# A nanobody against an acyl carrier protein

The binder covers a mostly helical surface of an acyl carrier protein from Streptosporangiales, where hydrophobic side chains lie beside glutamates. All structures and binding outcomes here are predicted, not measured.

Target: MSGPVDVERVVHQIICDILGQTPDELGTEQPLAAHGWDSLASLEGLAVLESELGVALDLRAFHAAHTVRQMADLVAGELTLKANTR

Starting nanobody: QVQLQESGGGVVGPGGSLRLACAFSGRTDSIKFIAWFRQTPGEERDFVAAIRWSSGSTSYGDFVEGRFTITRDNAKNTVNLQMNFLKPEDTADYYCAAFLLGEYRRRSIYWGQGTQVTVSS

The predicted pose of the binder on its target:
């Protein structure tokens, strides 16, 4: 079934790439700090996500996200807003 | 392709203030974020503050507790870190970093050489 971009899958892969892990090694609801995620990784990940997905995320909200799922929710929310405002 | 130079570090007594500056040059139109980090020998790097270059929106590390303010000057291609109410535990090398438009590689992050802040007790 081809549909809208699977935001969670894309975000998951990007975060895994930054951490040097495979998707099997990182659950989307697992705390990223347990996998070595820190503020440097967060800012790097934010820059990559914004470029790849064409969004501008709230810096403070993204930096406070603890899981892939939370990050994906932020991205999905911005994609919905972008679509609604044209 | 971005060069960063920190300045403003020095020695100050507890409760004192310092203003750090990060001047950047090169391909500056690609910068998304400028951030300050600090590091003490033998410890992990601490996040201090970040600012989105385009909008000026900010985020701070928890230890900052309202004592530091990051600001930008688009005309001068600088980002400043105003540091007030300094404590001995703020003693560290302070680095600025530029995060450019997203590549998957860490080469999209450019670092300055650092400026030392020493808060003597």
């Amino acid at each position: 079934m081809s549909g809208p971009v699977d935001v969670e899958r894309v975000v998951h892969q990007i975060i895994c790439d930054i951490l040097g892990q495979t998707p099997d090694e990182l659950g989307t609801e697992q705390p990223l700090a347990a996998h070595g995620w820190d503020s440097l990784a967060s800012l790097e990940g934010l820059a990559v996500l914004e470029s790849e997905l064409g969004v501008a995320l709230d810096l403070r909200a993204f930096h406070a996200a603890h899981t892939v799922r939370q990050m994906a929710d932020l991205v999905a929310g911005e994609l919905t807003l972008k679509a609604n405002t044209r | 392709q971005v060069q960063l130079q920190e300045s403003g570090g020095g020695v100050v007594g507890p409760g004192g203030s310092l203003r750090l500056a990060c001047a950047f040059s090169g391909r500056t139109d690609s910068i998304k974020f400028i951030a300050w980090f600090r590091q003490t020998p033998g410890e992990e790097r601490d996040f201090v503050a970040a600012i989105r270059w385009s909008s000026g929106s900010t985020s701070y590390g928890d230890f900052v507790e309202g004592r530091f303010t990051i600001t930008r000057d688009n005309a001068k291609n600088t980002v400043n870190l105003q540091m007030n109410f300094l404590k001995p535990e703020d003693t560290a090398d302070y680095y600025c970093a530029a995060f450019l438009l997203g590549e998957y590689r860490r080469r999209s992050i450019y670092w300055g050489q650092g400026t030392q802040v020493t808060v003597s007790s």

Numbering is sequential along each chain, not by an antibody scheme. Mutations are always in the binder, and each round starts from the running best.

## Round 1: A50G + R105F + R106K + I109T

A50 rests against the target's L43 and I109 against its E44, which both arginines graze. How is binding affected?

Predicted binding is impaired, so the starting design stays. F105 meets the target's S51 and E52, and T109 hydrogen-bonds to E44, but G50 and K106 make no lasting contact. Uncovering L43 may contribute, though no mutation is tested alone.

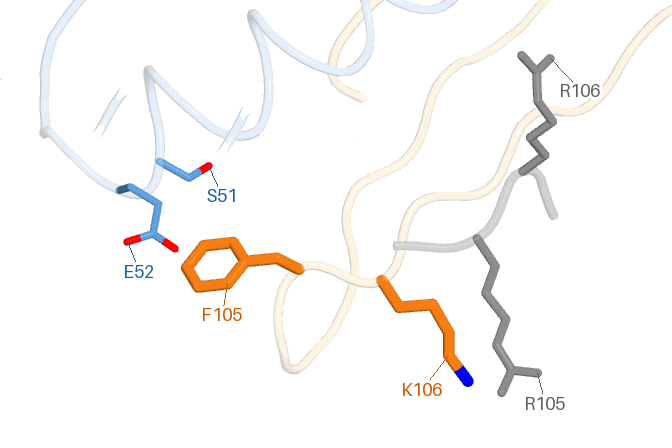
R105F + R106K near the target's S51 and E52, with the old binder overlaid on the new pose, old side chains gray, new ones orange and target residues blue. Here and below, any dashes link polar atoms that lie close in one sampled model; the text goes by what most predictions agree on, which may be fewer bonds.

## Round 2: K32R

K32, in CDR1, touches the target's A47 and E50, forming a salt bridge with the latter. Does arginine undermine this?

No, it keeps pace in the prediction, but is not adopted. R32 retains the bridge and loses the packing, while the binder's L101 gains the target's S51. Either positive side chain seems adequate.

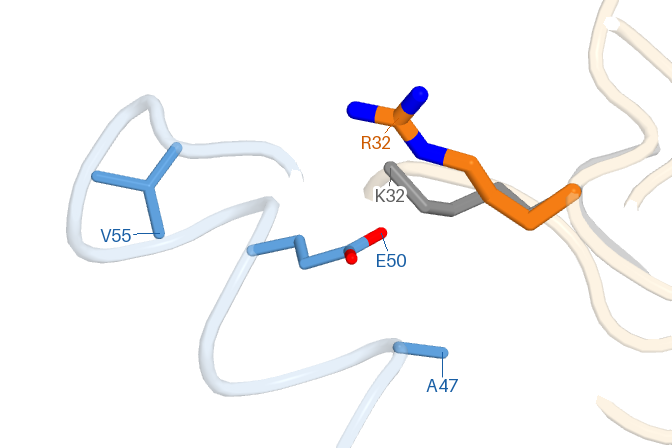
K32R beside the target's A47 and E50.

## Round 3: F99V

F99, in CDR3, lies against the target's L40, L43 and E44. Is valine expected to increase affinity?

Yes, an increase is expected, and this becomes the running best. V99 keeps only L43. Fewer contacts do not explain the gain, but a compact hydrophobic side chain may let the helix sit more comfortably.

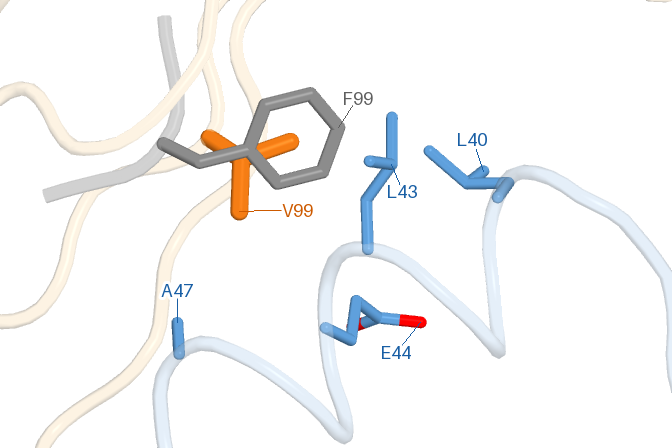
F99V facing the target's L40, L43, E44 and A47.

## Round 4: V99R

V99 touches the target's L43. What does arginine here do to binding?

Predicted binding is severely impaired, with no reliable bound arrangement, and valine stays. A long, charged side chain probably fits badly against this hydrophobic spot.

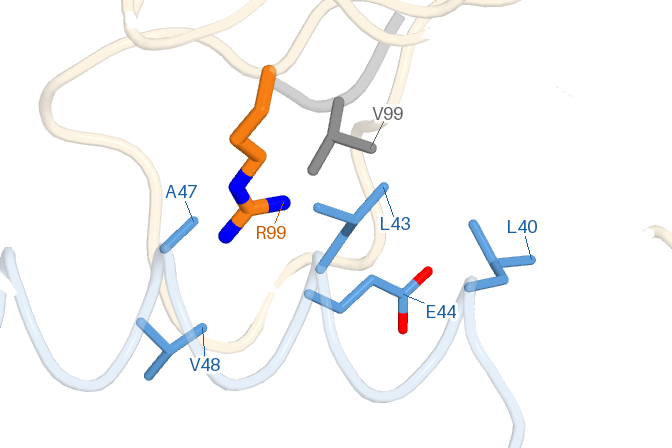
V99R near the target's L43, E44 and A47.

## Round 5: F33L

F33, in CDR1, spans the target's L43, L46, A47 and L59. Does leucine undermine the running best?

Yes, badly: the prediction finds no convincing complex, and F33 remains. Leucine is also hydrophobic, so its particular shape may be what suits this patch poorly.

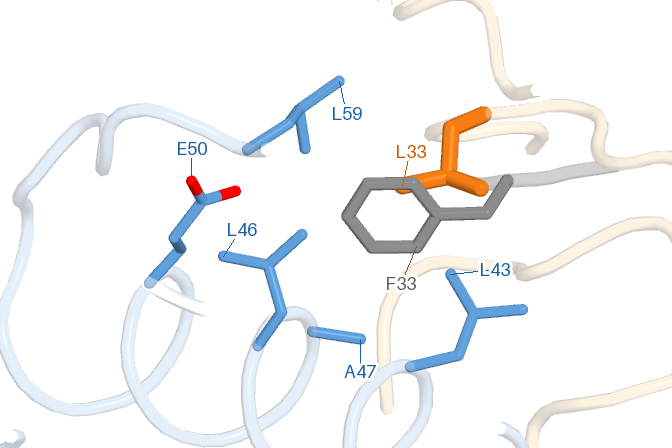
F33L among the target's L43, L46, A47 and L59.

## Round 6: F33Y + R52F + V99L + L101I

F33 covers that same patch, V99 meets the target's L43, and L101 its A47 and V48. R52 forms a salt bridge with the target's E50 and a hydrogen bond to its L57 backbone. Should affinity rise?

No, a large decrease is expected, and the set is dropped. No dependable pose emerges. Phenylalanine can make neither of R52's polar bonds, a plausible cause, but the other mutations may share the blame.

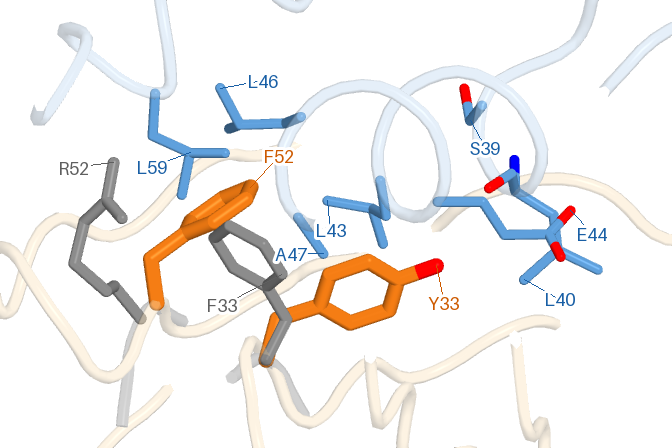
F33Y + R52F overlaid on the earlier pose, near the target's L43, L46, A47 and L59.

## Round 7: R52K + T58E

In CDR2, R52 holds the target's E50 and L57 backbone, while T58 brushes its L59 and R60. How does binding respond?

Predicted binding is essentially unchanged, and the running best stands. K52 preserves both bonds, E58 stays peripheral, and the binder's S59 settles against the target's H63. Lysine apparently supplies the necessary charge and hydrogen-bond donor.

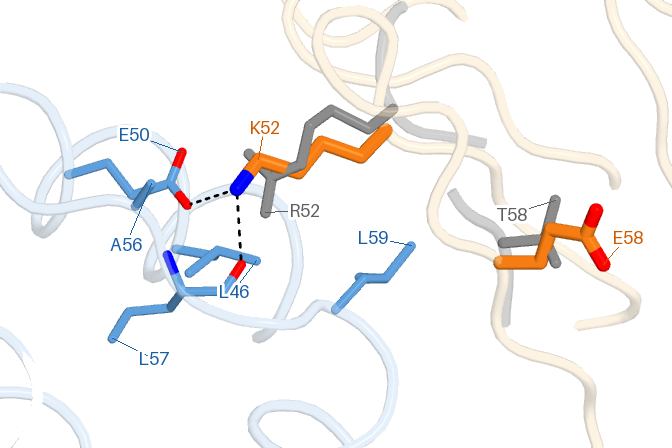
R52K + T58E near the target's E50, L57 and L59.

## Round 8: R52I

R52 still links the target's E50 and L57 backbone. Does isoleucine undermine the interface?

Yes, severely in the prediction, which yields no trustworthy pose, so R52 stays. Isoleucine's side chain has neither charge nor donor, suggesting that these polar bonds anchor the binder.

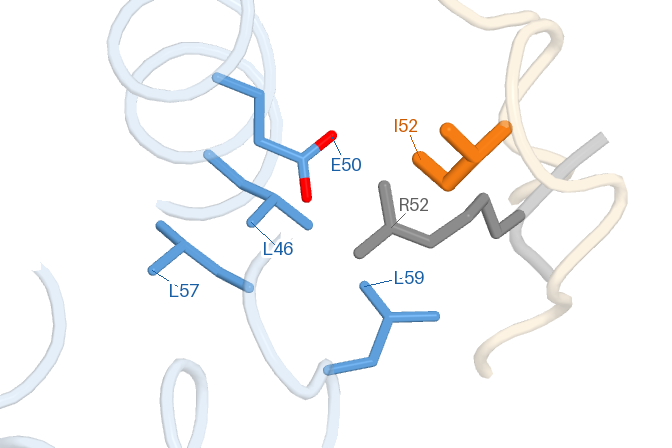
R52I beside the target's E50 and L57.

## Round 9: K32S + R52E

K32 now leans on the target's A47, and R52 pairs with its E50 and L57 backbone. Is higher affinity expected?

No, a steep fall is expected, and both are discarded. The complex cannot be placed with confidence. E52 on the binder would probably repel the target's E50, while the effect of K32S cannot be separated.

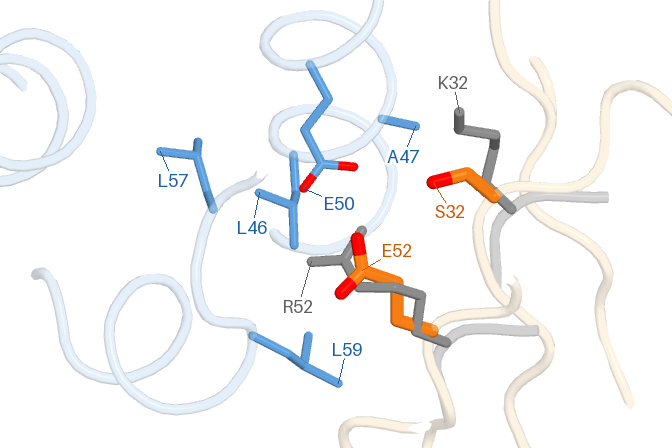
K32S + R52E near the target's A47, E50 and L57.

## Round 10: S57T

The binder's S57, in CDR2, skims the target's L59. What is the outcome with threonine?

Modelled binding is about the same, and serine stays. T57 touches L59 just as lightly, suggesting room for an extra methyl group. Elsewhere, the binder's R45 forms a salt bridge with the target's D38 and its R105 reaches the target's V48, without evident benefit.

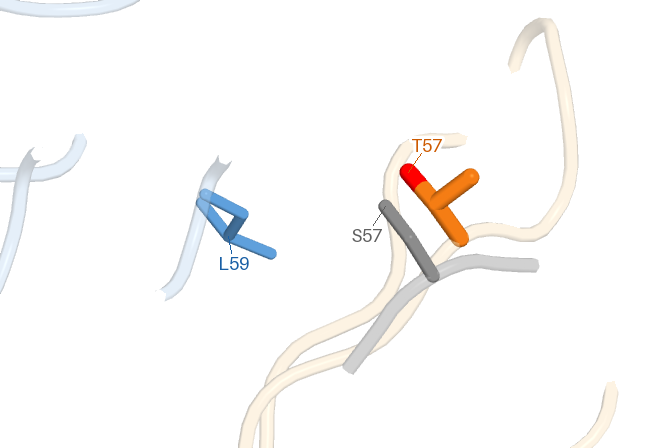
S57T beside the target's L59.

## Round 11: S57L

S57 has only that glancing contact with the target's L59. Does leucine undermine the running best?

Yes, heavily, according to the prediction, and it is rejected. No credible binding arrangement remains. Leucine may be too bulky here, crowding the target or distorting CDR2.

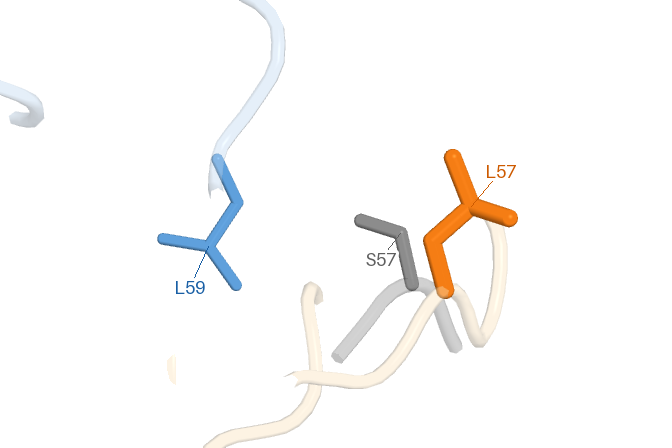
S57L next to the target's L59.

## Round 12: L101I + R107S

L101 lies on the target's A47 and V48. R107 touches its I18 and E44, forming a salt bridge with E44. Is affinity expected to increase?

Yes, a gain is expected, and both mutations carry forward. I101 keeps the same partners, S107 nestles against E44 with a hydrogen bond, and the binder's R105 gains the target's S51. CDR3 may fit more closely, though neither mutation can be credited alone.

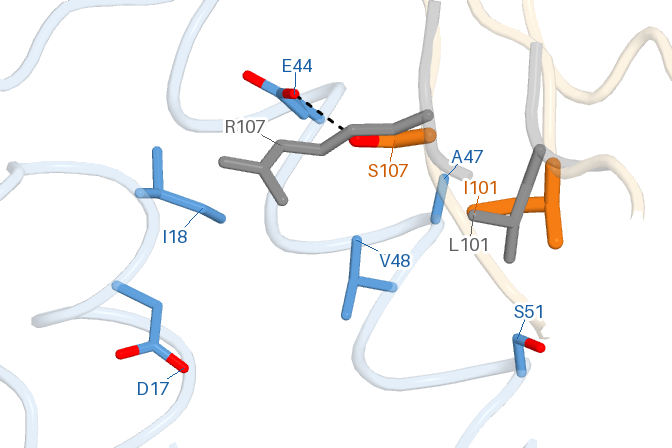
L101I + R107S near the target's I18, E44, A47 and V48.

## Round 13: F33L + V99M

F33 covers the target's L43, L46, A47 and L59, and V99 adjoins its L43. How does this pair fare?

Predicted binding is greatly impaired, and neither is kept. The pose shifts, with L33 retaining only L43 and M99 reaching L43 and A47. The binder's K32 regains its bridge to the target's E50, but its F47, A50 and I101 lose contacts, and its E44 nears the target's like-charged D38. F33L, damaging alone, is a likely contributor.

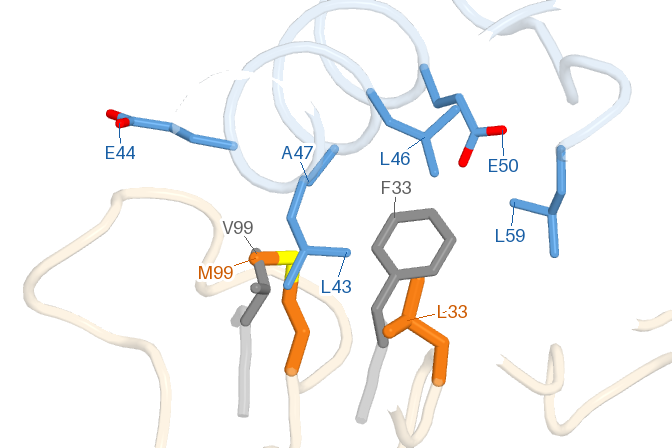
F33L + V99M near the target's L43, L46, A47 and L59.

## Round 14: F33I + R52K + S55N + S57G

F33 spans its hydrophobic patch and R52 holds the target's E50 and L57 backbone. S57 grazes the target's L59, while S55 has no stable partner. Do these mutations undermine the running best?

No, they build on it in the prediction, and all carry forward. I33 touches only L43, and K52 keeps both bonds while also lying against E50. N55 and G57 remain marginal. The binder's F37 gains L43 as V99 loosens from it. Isoleucine's branching may fit where leucine's does not, but no single mutation is shown to cause the gain.

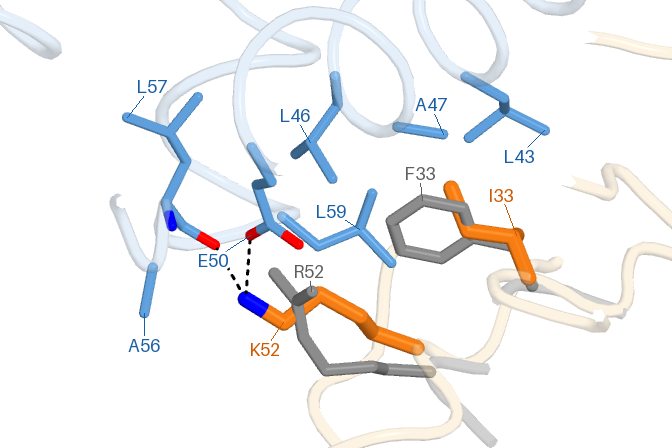
F33I + R52K near the target's L43, E50 and L57.

## Round 15: V99E

V99 now only brushes the target's L43, E44 and A47. Should glutamate raise affinity?

No, a sharp decrease is expected, so valine stays. E99 presses against L43 and E44 and hydrogen-bonds to the E44 backbone. The binder's R106 gains a salt bridge to E44, but K52 and I109 lose packing. Burying an acid beside another acid probably outweighs the added contacts.

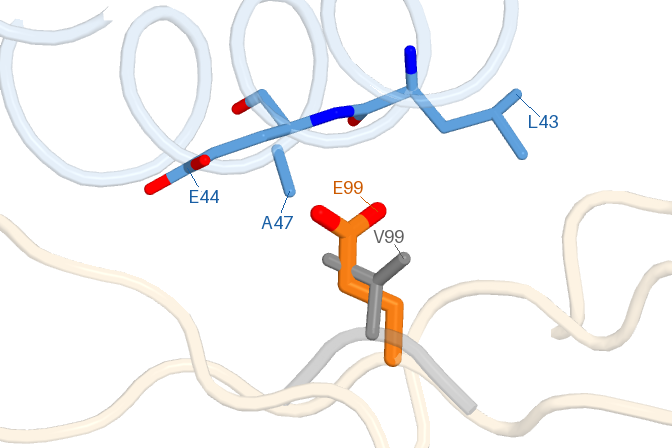
V99E against the target's L43, E44 and A47.

## Round 16: R105G

R105 lies along the target's S51 and E52, forming a salt bridge with E52. What happens to binding with glycine?

Predicted binding is about unchanged, and R105 is retained. G105 scarcely reaches either residue, so the bridge probably adds little.

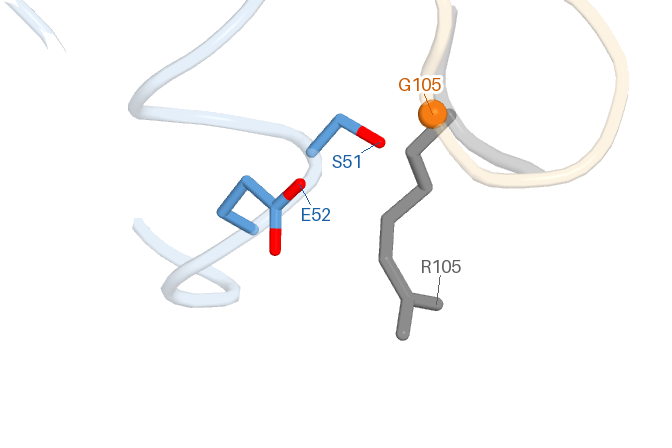
R105G near the target's S51 and E52.

## What does this target want from a binder?

The best design, from round 14, carries F33I + R52K + S55N + S57G + F99V + L101I + R107S and is predicted to bind far better than the start.

Final nanobody: QVQLQESGGGVVGPGGSLRLACAFSGRTDSIKIIAWFRQTPGEERDFVAAIKWSNGGTSYGDFVEGRFTITRDNAKNTVNLQMNFLKPEDTADYYCAAVLIGEYRRSSIYWGQGTQVTVSS

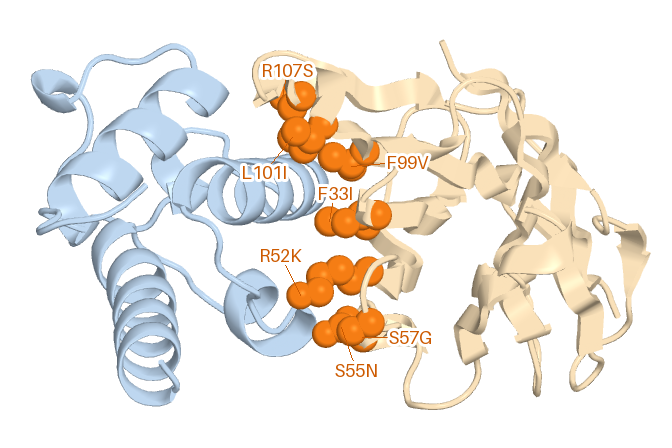
The final complex, with the target pale blue, the binder pale orange and side chains that differ from the start as orange spheres.

The predictions favor hydrophobic cover for the target's L40 and L43, supplied by the binder's I33, F37, A50, I109 and W111, with I101 over the target's A47, V48 and S51. The binder's F47 and S59 meet the target's H63, though neither was varied.

On the binder, they favor lysine or arginine at 52 to engage the target's E50 and L57 backbone, compact valine at 99, and a small residue at 57. Position 33 accepts phenylalanine or, in the final combination, isoleucine. Serine at 107 can hydrogen-bond to the target's E44, while the salt bridge from 105 appears dispensable.

They argue against either charge at 99, leucine at 33 or 57, and losing the positive charge at 52.